Interviewer: What surface does the binder cover?

Designer: It covers a patch of strands and adjoining loops on the Ig-like domain of endoglucanase C from Cellulomonas fimi. Acidic side chains lie there beside an arginine and small alanines and glycines.

Interviewer: The target sequence is: AAPVVTQHPADVRARVGTRAVFRAAADGYPTPCVVWQVRWGGGSWRPIPWATSTTLSVPVTVLAAGTEYRAVFTNAVGTAATEPAELAVQ

The starting binder, a nanobody, is: QVQLVESGGGVVQPGRSLRLSCAASGFLSNAYRMGWYRQAPGKQRELVASIYIESGILNYADSVKGRFTISRDNSKNTMYLQMNSLKPEDTAVYYCATKVPSEDTLKRYWGQGTQVTVSS

Computed backbone of the complex, before any changes:
Amino acid sequence: AAPVVTQHPADVRARVGTRAVFRAAADGYPTPCVVWQVRWGGGSWRPIPWATSTTLSVPVTVLAAGTEYRAVFTNAVGTAATEPAELAVQ
Amino acid sequence: QVQLVESGGGVVQPGRSLRLSCAASGFLSNAYRMGWYRQAPGKQRELVASIYIESGILNYADSVKGRFTISRDNSKNTMYLQMNSLKPEDTAVYYCATKVPSEDTLKRYWGQGTQVTVSS
């Protein structure tokens, strides 16, 4: 069965110098792989090639304002993306 | 508490325009982001346009770029969506939404929605 998202990541408010953690999950058979994507300032989504776990941890910098993340789950049957989650810098 | 009330929806022919309004009441001095979402029957709710309050950065869905414009009137605490060159695929319930900081997350508030129907 194609991936179906079961947990969407939540928005995170965090201070510069800390880390923001986003979590996602999906069902599917075969078990889906995950790659996180990022966009900034309303731009196009770009994959984060190293981000292949259901948990994404990113450092919070002064340039993070307007940054959104989503998880993209893929198996042989199909692809499903989560709703975007926003990093808000405190 | 924050209340959002949409208006301006209706039935229009393709190629025509509509202007949606979102009146906000309650305490909004620290809103982080405001925007418009839409949900067509059988589809997920999707972002149409948004504005980040402090920076002024605007987002638009690819399907509406060049046709829709989001704007705000700070003196009236009102947000607008100008929808030009409407297409049948723009038919949906349009929701106004805002995100407000709350501890380590953002709390989202939704309006009740306004129907936009584009048909001959």

How are its variants judged?

Designer: Every structure and outcome here comes from comparing computed models of the complex, with nothing measured. Each design is made from and compared with the parent sequence, meaning the best so far. Numbering runs sequentially along each chain rather than by an antibody scheme.

Interviewer: What does P101Q do in CDR3, the binder's third recognition loop?

Designer: It makes a far poorer predicted binder. The binder's Pro101 rests against the target's Arg13, and with glutamine there is no reliable placement on the target. Proline may supply both a compact surface and a restraint on the loop's shape.

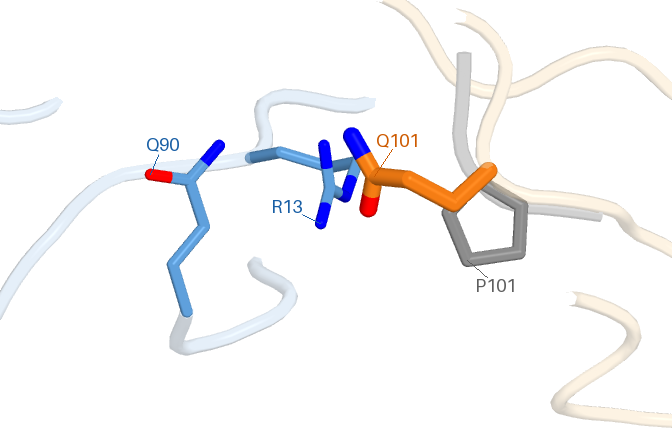
P101Q laid onto the parent's pose, with the old side chain gray, the new one orange, and target residues Arg13 and Gln90 blue. In every panel, a dashed line is a polar contact in that particular model; the text goes by what most predictions agree on, which may be fewer bonds.

Interviewer: And T105R, further along that loop?

Designer: That swap is computed to be unfavorable. The binder's Thr105 hydrogen-bonds to the backbone of target Asp11, whereas arginine lies against target Ala10. Binder Arg108 gains a salt bridge to Asp11, apparently too little to make up for a short, well-placed hydroxyl.

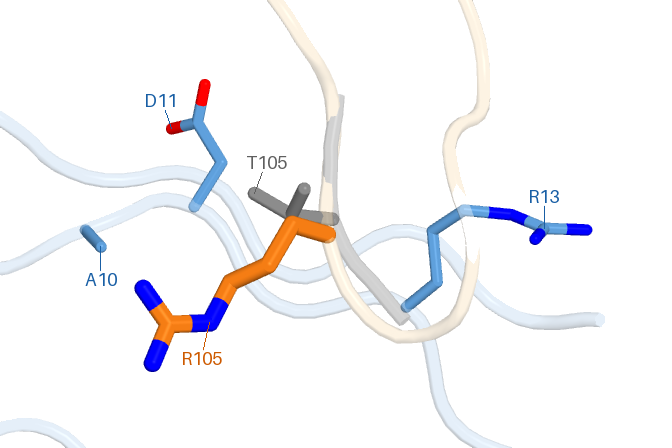
T105R with target residues Ala10, Asp11 and Arg13.

Interviewer: What about R33N, I57T and P101E, one in each CDR?

Designer: Together they are predicted to destabilize the complex greatly, leaving its arrangement uncertain. In the parent sequence, Arg33 forms salt bridges with target Glu68 and Glu86, which neutral asparagine cannot do. Binder Ile57 has no steady contact, but Pro101 is replaced too, so the blame cannot be assigned.

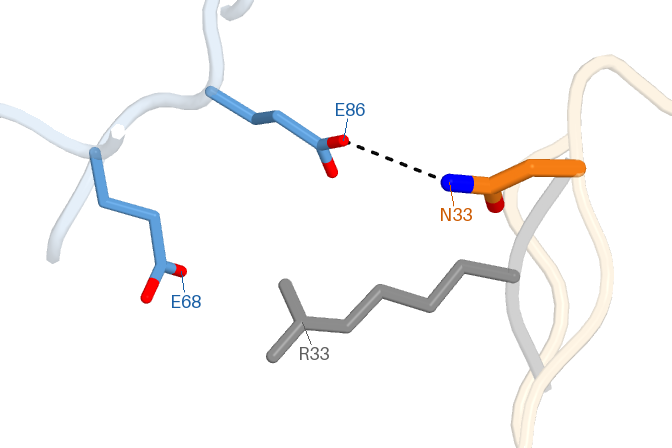
R33N beside the target's Glu68 and Glu86.

Interviewer: How does a design with I57Y, E103S and L106F fare?

Designer: It is a much poorer predicted binder, with no dependable pose. Binder Leu106 normally nestles among target Asp11, Arg13 and Ala88, while binder Glu103 has a backbone hydrogen bond with Arg13. A rigid phenyl ring might fit badly in leucine's place, though that swap is not isolated.

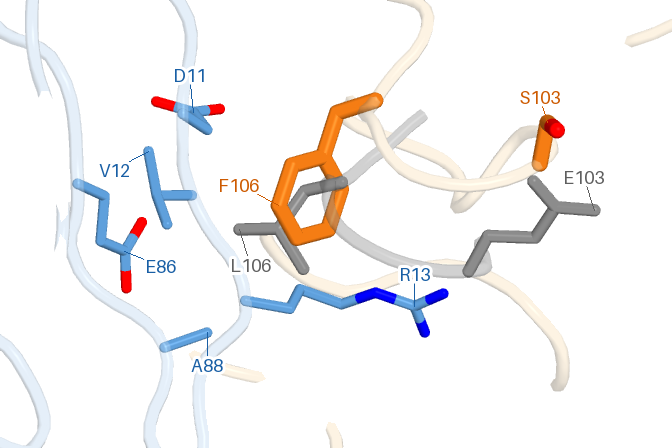
L106F and E103S near target Asp11, Arg13 and Ala88.

Interviewer: What happens with Y52F in CDR2?

Designer: Predicted binding is about the same. Phenylalanine still touches target Gly66 but gives up tyrosine's packing and hydrogen bond with target Glu86, while binder Arg108 gains a salt bridge to target Asp11. The hydroxyl seems dispensable, and the parent sequence stays.

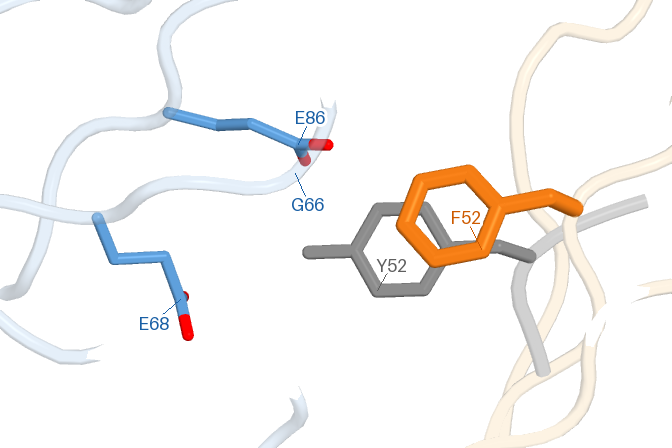
Y52F with target Gly66, Glu68 and Glu86.

Interviewer: And D104A in CDR3?

Designer: It is computed to be neutral and is not kept. Binder Asp104 and target Arg13 hydrogen-bond backbone to backbone, which alanine does equally well, so the acidic side chain appears unnecessary. Binder Arg108 also picks up target Asp11 and the backbone of Pro84, without a net benefit.

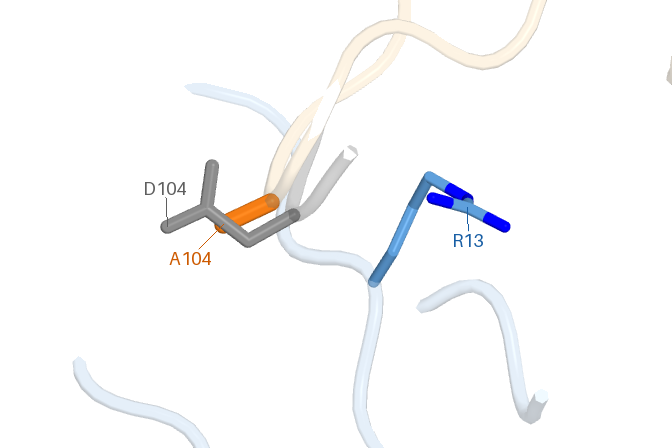
D104A next to the target's Arg13.

Interviewer: Suppose R33Y, N59A and E103Y come together.

Designer: The combination is computed to be strongly unfavorable. The binder loses the Arg33 charge facing target Glu68 and Glu86, and the Asn59 side chain lying on target Gly42. Its Glu103, by target Arg13, changes too. Lost charge pairing is one plausible cause, but no clear pose emerges to check it against.

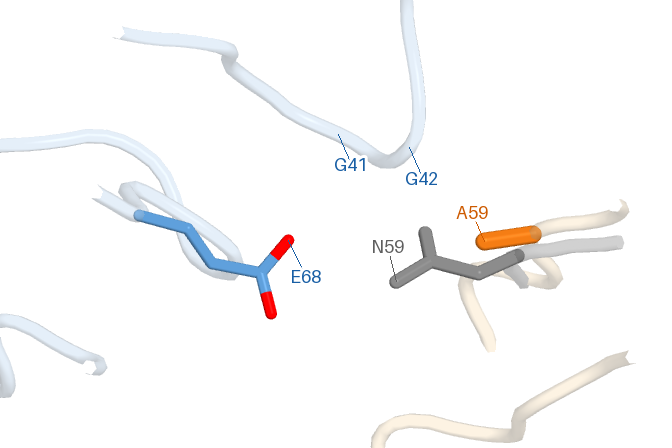
N59A near target Gly41, Gly42 and Glu68.

Interviewer: What of P101E, T105I and L106Y, all in CDR3?

Designer: This design is a poorer predicted binder, and its position on the target is unresolved. The original residues line the target's stretch from Asp11 to Arg13. Glutamate lacks proline's ring, isoleucine lacks threonine's hydroxyl, and tyrosine is bulkier than leucine, so any could contribute.

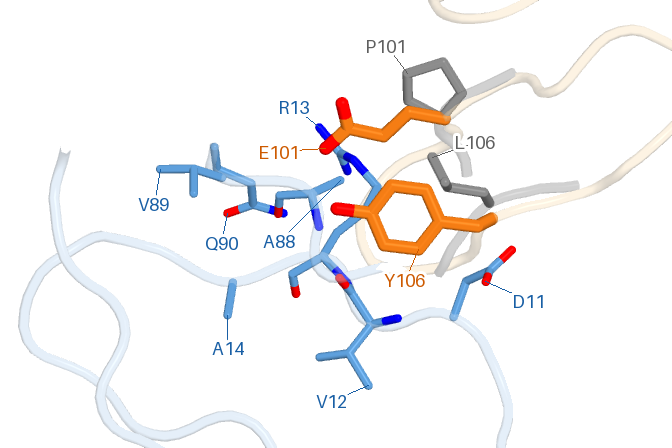
L106Y and P101E overlaid on the parent's pose, with target Asp11, Arg13, Ala88 and Gln90.

Interviewer: And Y32R with Y52H and P101E?

Designer: They are predicted to destabilize the complex severely. In the parent sequence, Tyr32 in CDR1 covers target Ala88, and Tyr52 meets target Gly66 and Glu86. The variant has no trustworthy pose. Arginine may suit a small nonpolar spot less well than a ring does, but losing binder Pro101 could be enough by itself.

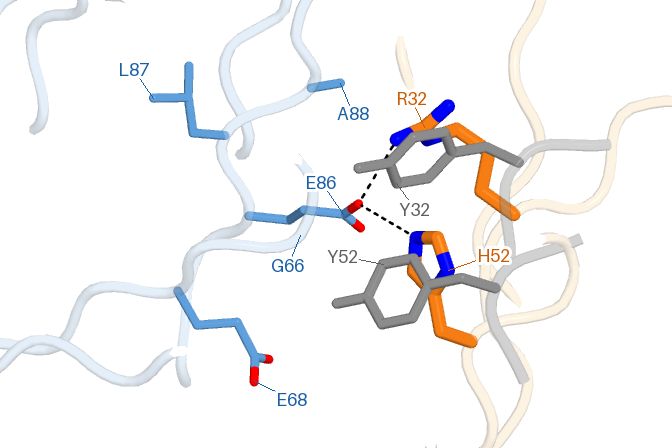
Y32R and Y52H with target Gly66, Glu86 and Ala88.

Interviewer: How about L58V, K99E and P101A?

Designer: The result is a far poorer predicted binder that cannot be placed with confidence. Binder Lys99 bridges target Asp11 and Glu86, so glutamate would put a negative charge between acids. Repulsion is a reasonable inference, although the binder also loses Pro101 and changes Leu58, which has no lasting contact.

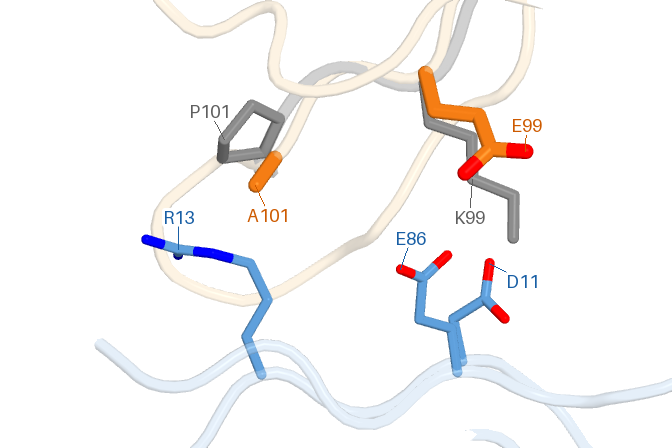
K99E and P101A on the parent's pose, with target Asp11, Arg13 and Glu86.

Interviewer: What do Y32F, Y52F and L58I do?

Designer: They are computed to be highly unfavorable, conservative as they look. The binder's rings facing target Ala88 and Glu86 lose their hydroxyls, and no convincing pose remains. Since Y52F alone is neutral, suspicion falls on the other swaps or the combination. The parent's contacts do not explain so large a drop.

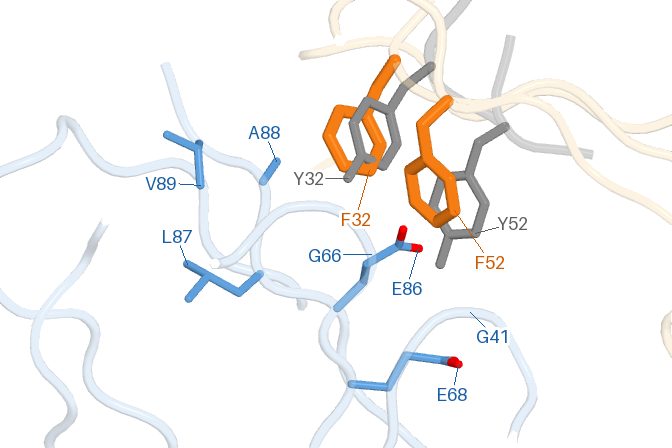
Y32F and Y52F near target Gly66, Glu86 and Ala88.

Interviewer: What about A31V, L58P and S102Y?

Designer: This design is a better predicted binder and becomes the parent sequence. Binder positions 31 and 58 have no steady contact before or after, and 102 only grazes target Arg13 either way. Elsewhere, binder Arg108 gains a salt bridge to target Asp11 and a hydrogen bond to the Pro84 backbone, while binder Tyr52 leaves target Gly66. The effect may come through loop shape. Those Arg108 contacts also appear with the neutral D104A, so they are not a sufficient explanation.

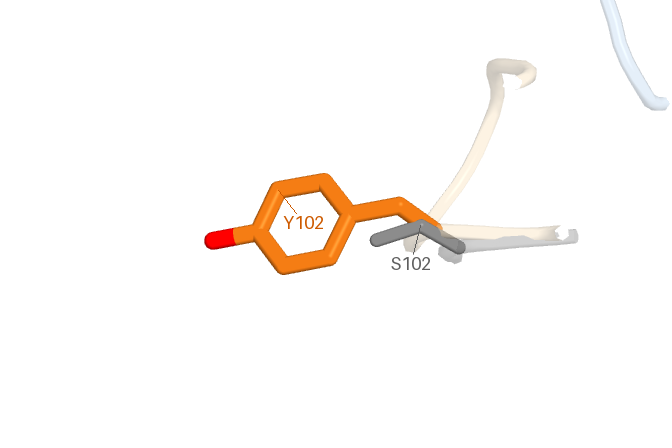
S102Y, with no target residue close enough to draw.

Interviewer: From that parent, what does L106E do?

Designer: It is predicted to destabilize the complex sharply, with no settled pose. Leucine's nonpolar side chain fits against target Asp11, Arg13 and Ala88. Glutamate would probably bury a charge beside Asp11, a cost that the nearby arginine does not seem to repay.

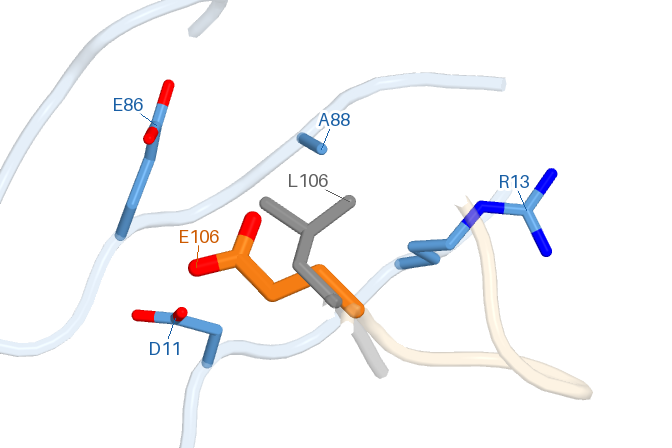
L106E laid onto the parent's pose, among target Asp11, Arg13, Glu86 and Ala88.

Interviewer: And P58L, V100R and E103S?

Designer: That set is computed to be very unfavorable, and the binder's placement becomes unclear. Neither Pro58 nor Val100 of the binder holds a steady contact, and its Glu103 makes a backbone hydrogen bond with target Arg13. The contacts offer little explanation, though a disturbed CDR3 shape is possible.

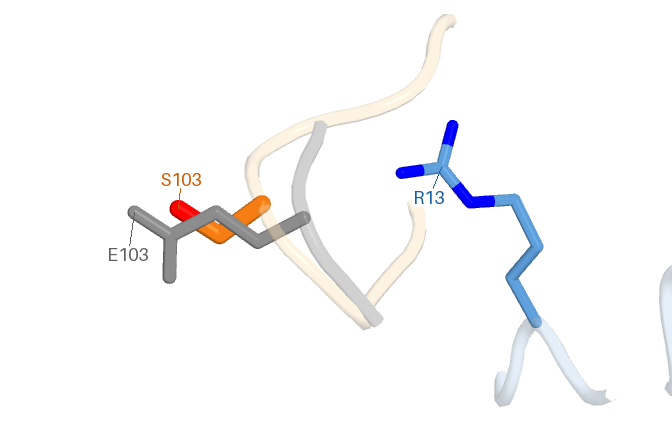
E103S beside target Arg13.

Interviewer: What comes of Y52N?

Designer: It is predicted to stabilize the complex, and it is carried into the parent sequence. Binder Tyr52 hydrogen-bonds to target Glu86, whereas asparagine has no consistent contact, and binder Arg33 loses its salt bridge to target Glu68. Lost contacts do not explain a gain. With phenylalanine neutral in an earlier parent, one inference is that removing the bulky ring lets the surfaces settle together more comfortably.

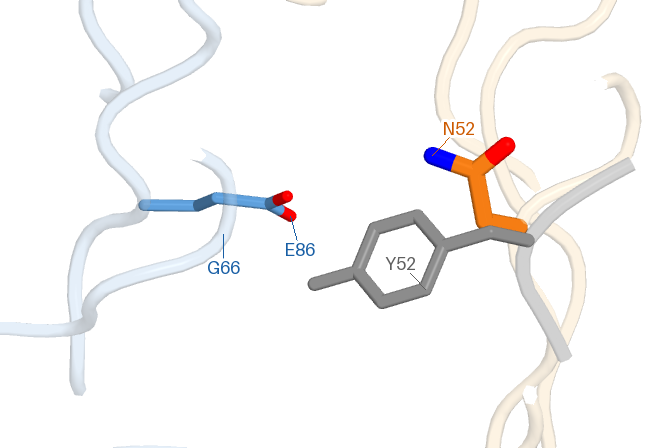
Y52N with target Gly66 and Glu86.

Interviewer: How do Y32V, K99L and L106I fare?

Designer: They give a much poorer predicted binder, lacking a reliable pose. In this parent, Tyr32 hydrogen-bonds to target Glu86 as well as covering Ala88, and valine has neither its hydroxyl nor its reach. Leucine cannot replace the salt bridges from binder Lys99 to target Asp11 and Glu86, and isoleucine branches differently from binder Leu106. Their separate costs are unknown.

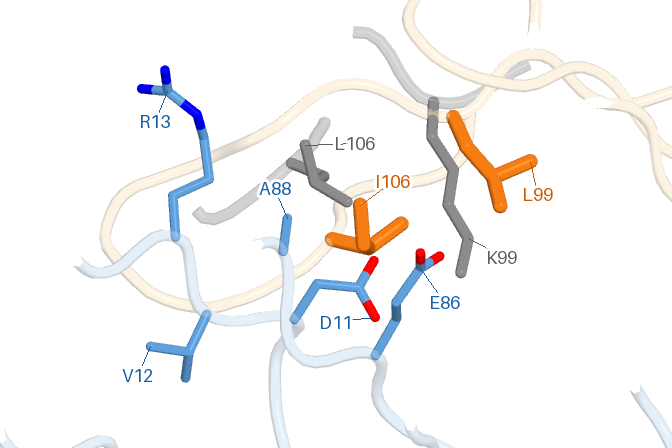
L106I and K99L placed on the parent's pose, with target Asp11, Arg13, Glu86 and Ala88.

Interviewer: What if Y102S restores the starting serine?

Designer: Predicted binding hardly moves, and the parent sequence keeps tyrosine. Either residue merely brushes target Arg13, which suggests that the ring adds little in this background.

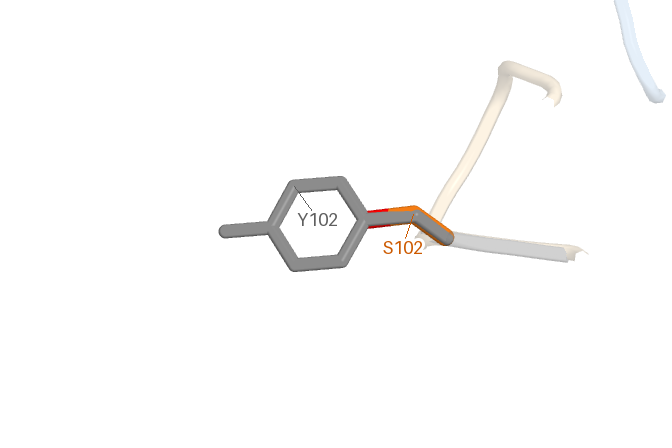
Y102S, with no target residue near enough to show.

Interviewer: And R33H, K99Y and T105W?

Designer: These swaps are predicted to be heavily destabilizing, and the complex has no well-defined arrangement. Binder Arg33 pairs with target Glu86, and binder Lys99 with Glu86 and Asp11. Tyrosine and a mostly neutral histidine would forfeit those attractions, while tryptophan replaces the small hydroxyl-bearing side chain at the Asp11 backbone. Each could share in the loss.

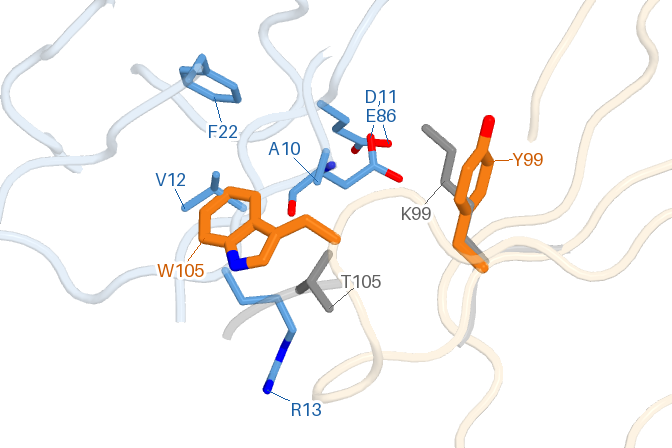
T105W and K99Y overlaid on the parent's pose, near target Ala10, Asp11, Arg13 and Glu86.

Interviewer: What does P58L do alone?

Designer: It is computed to make no real difference, so proline stays. Neither residue at this CDR2 position holds a contact with the target. That points toward V100R, E103S or the combination in the earlier design containing P58L, although the parent differs.

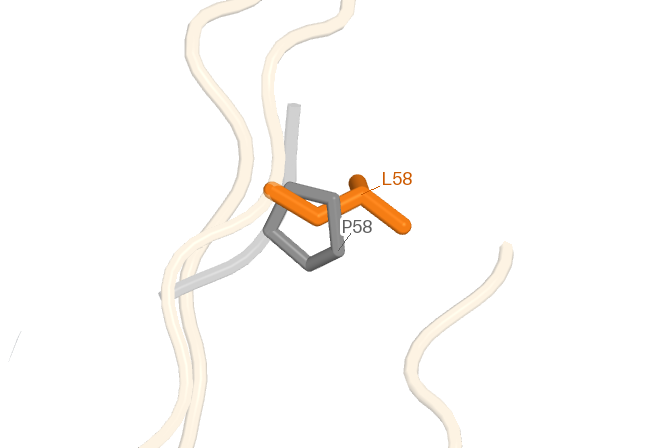
P58L, with no target residue within drawing distance.

Interviewer: Which design ranks highest overall?

Designer: The one carrying A31V, Y52N, L58P and S102Y, a far better predicted binder than the start, with a confidently modelled interface. Its sequence is: QVQLVESGGGVVQPGRSLRLSCAASGFLSNVYRMGWYRQAPGKQRELVASINIESGIPNYADSVKGRFTISRDNSKNTMYLQMNSLKPEDTAVYYCATKVPYEDTLKRYWGQGTQVTVSS

Only Y52N is shown to be favorable as a single swap in the predictions. Positions 58 and 102 can each revert with little effect, and A31V is never examined alone.

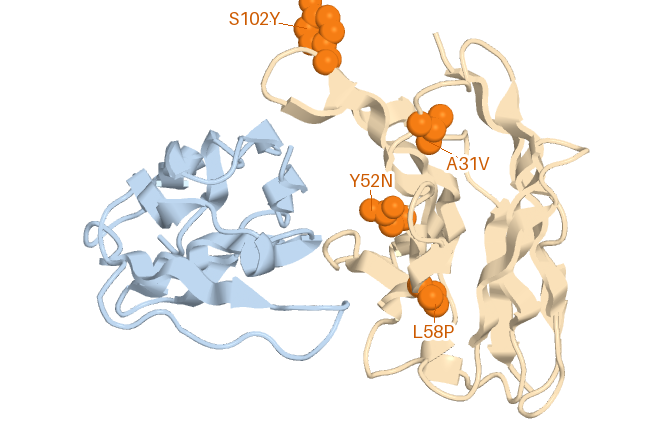
The whole final complex, with the target pale blue, the binder pale orange, and side chains that differ from the start as orange spheres.

Interviewer: So what does this target want from a binder?

Designer: The predictions favor positive side chains facing its acids: binder Lys99 between target Asp11 and Glu86, binder Arg33 at Glu86, and binder Arg108 at Asp11. They also favor keeping binder Tyr32 over target Ala88. That advice rests on contacts and combined swaps.

Single swaps give firmer support in CDR3, for proline at 101 against target Arg13, threonine at 105 by the target's Asp11 backbone, and nonpolar leucine at 106. Position 104 bonds through its backbone and accepts alanine, while 52 does better with a small asparagine than with tyrosine. Further out in the final model, binder Asn59 lies on target Gly41, framework Asp62 meets target Gly43 and Ser44, and framework Gln44 reaches the backbone of target Ala81, though their individual worth is unknown.

The predictions argue against removing or reversing the binder's positive charges at 33 and 99, replacing Pro101, putting a large side chain at 105, or placing an acid at 106.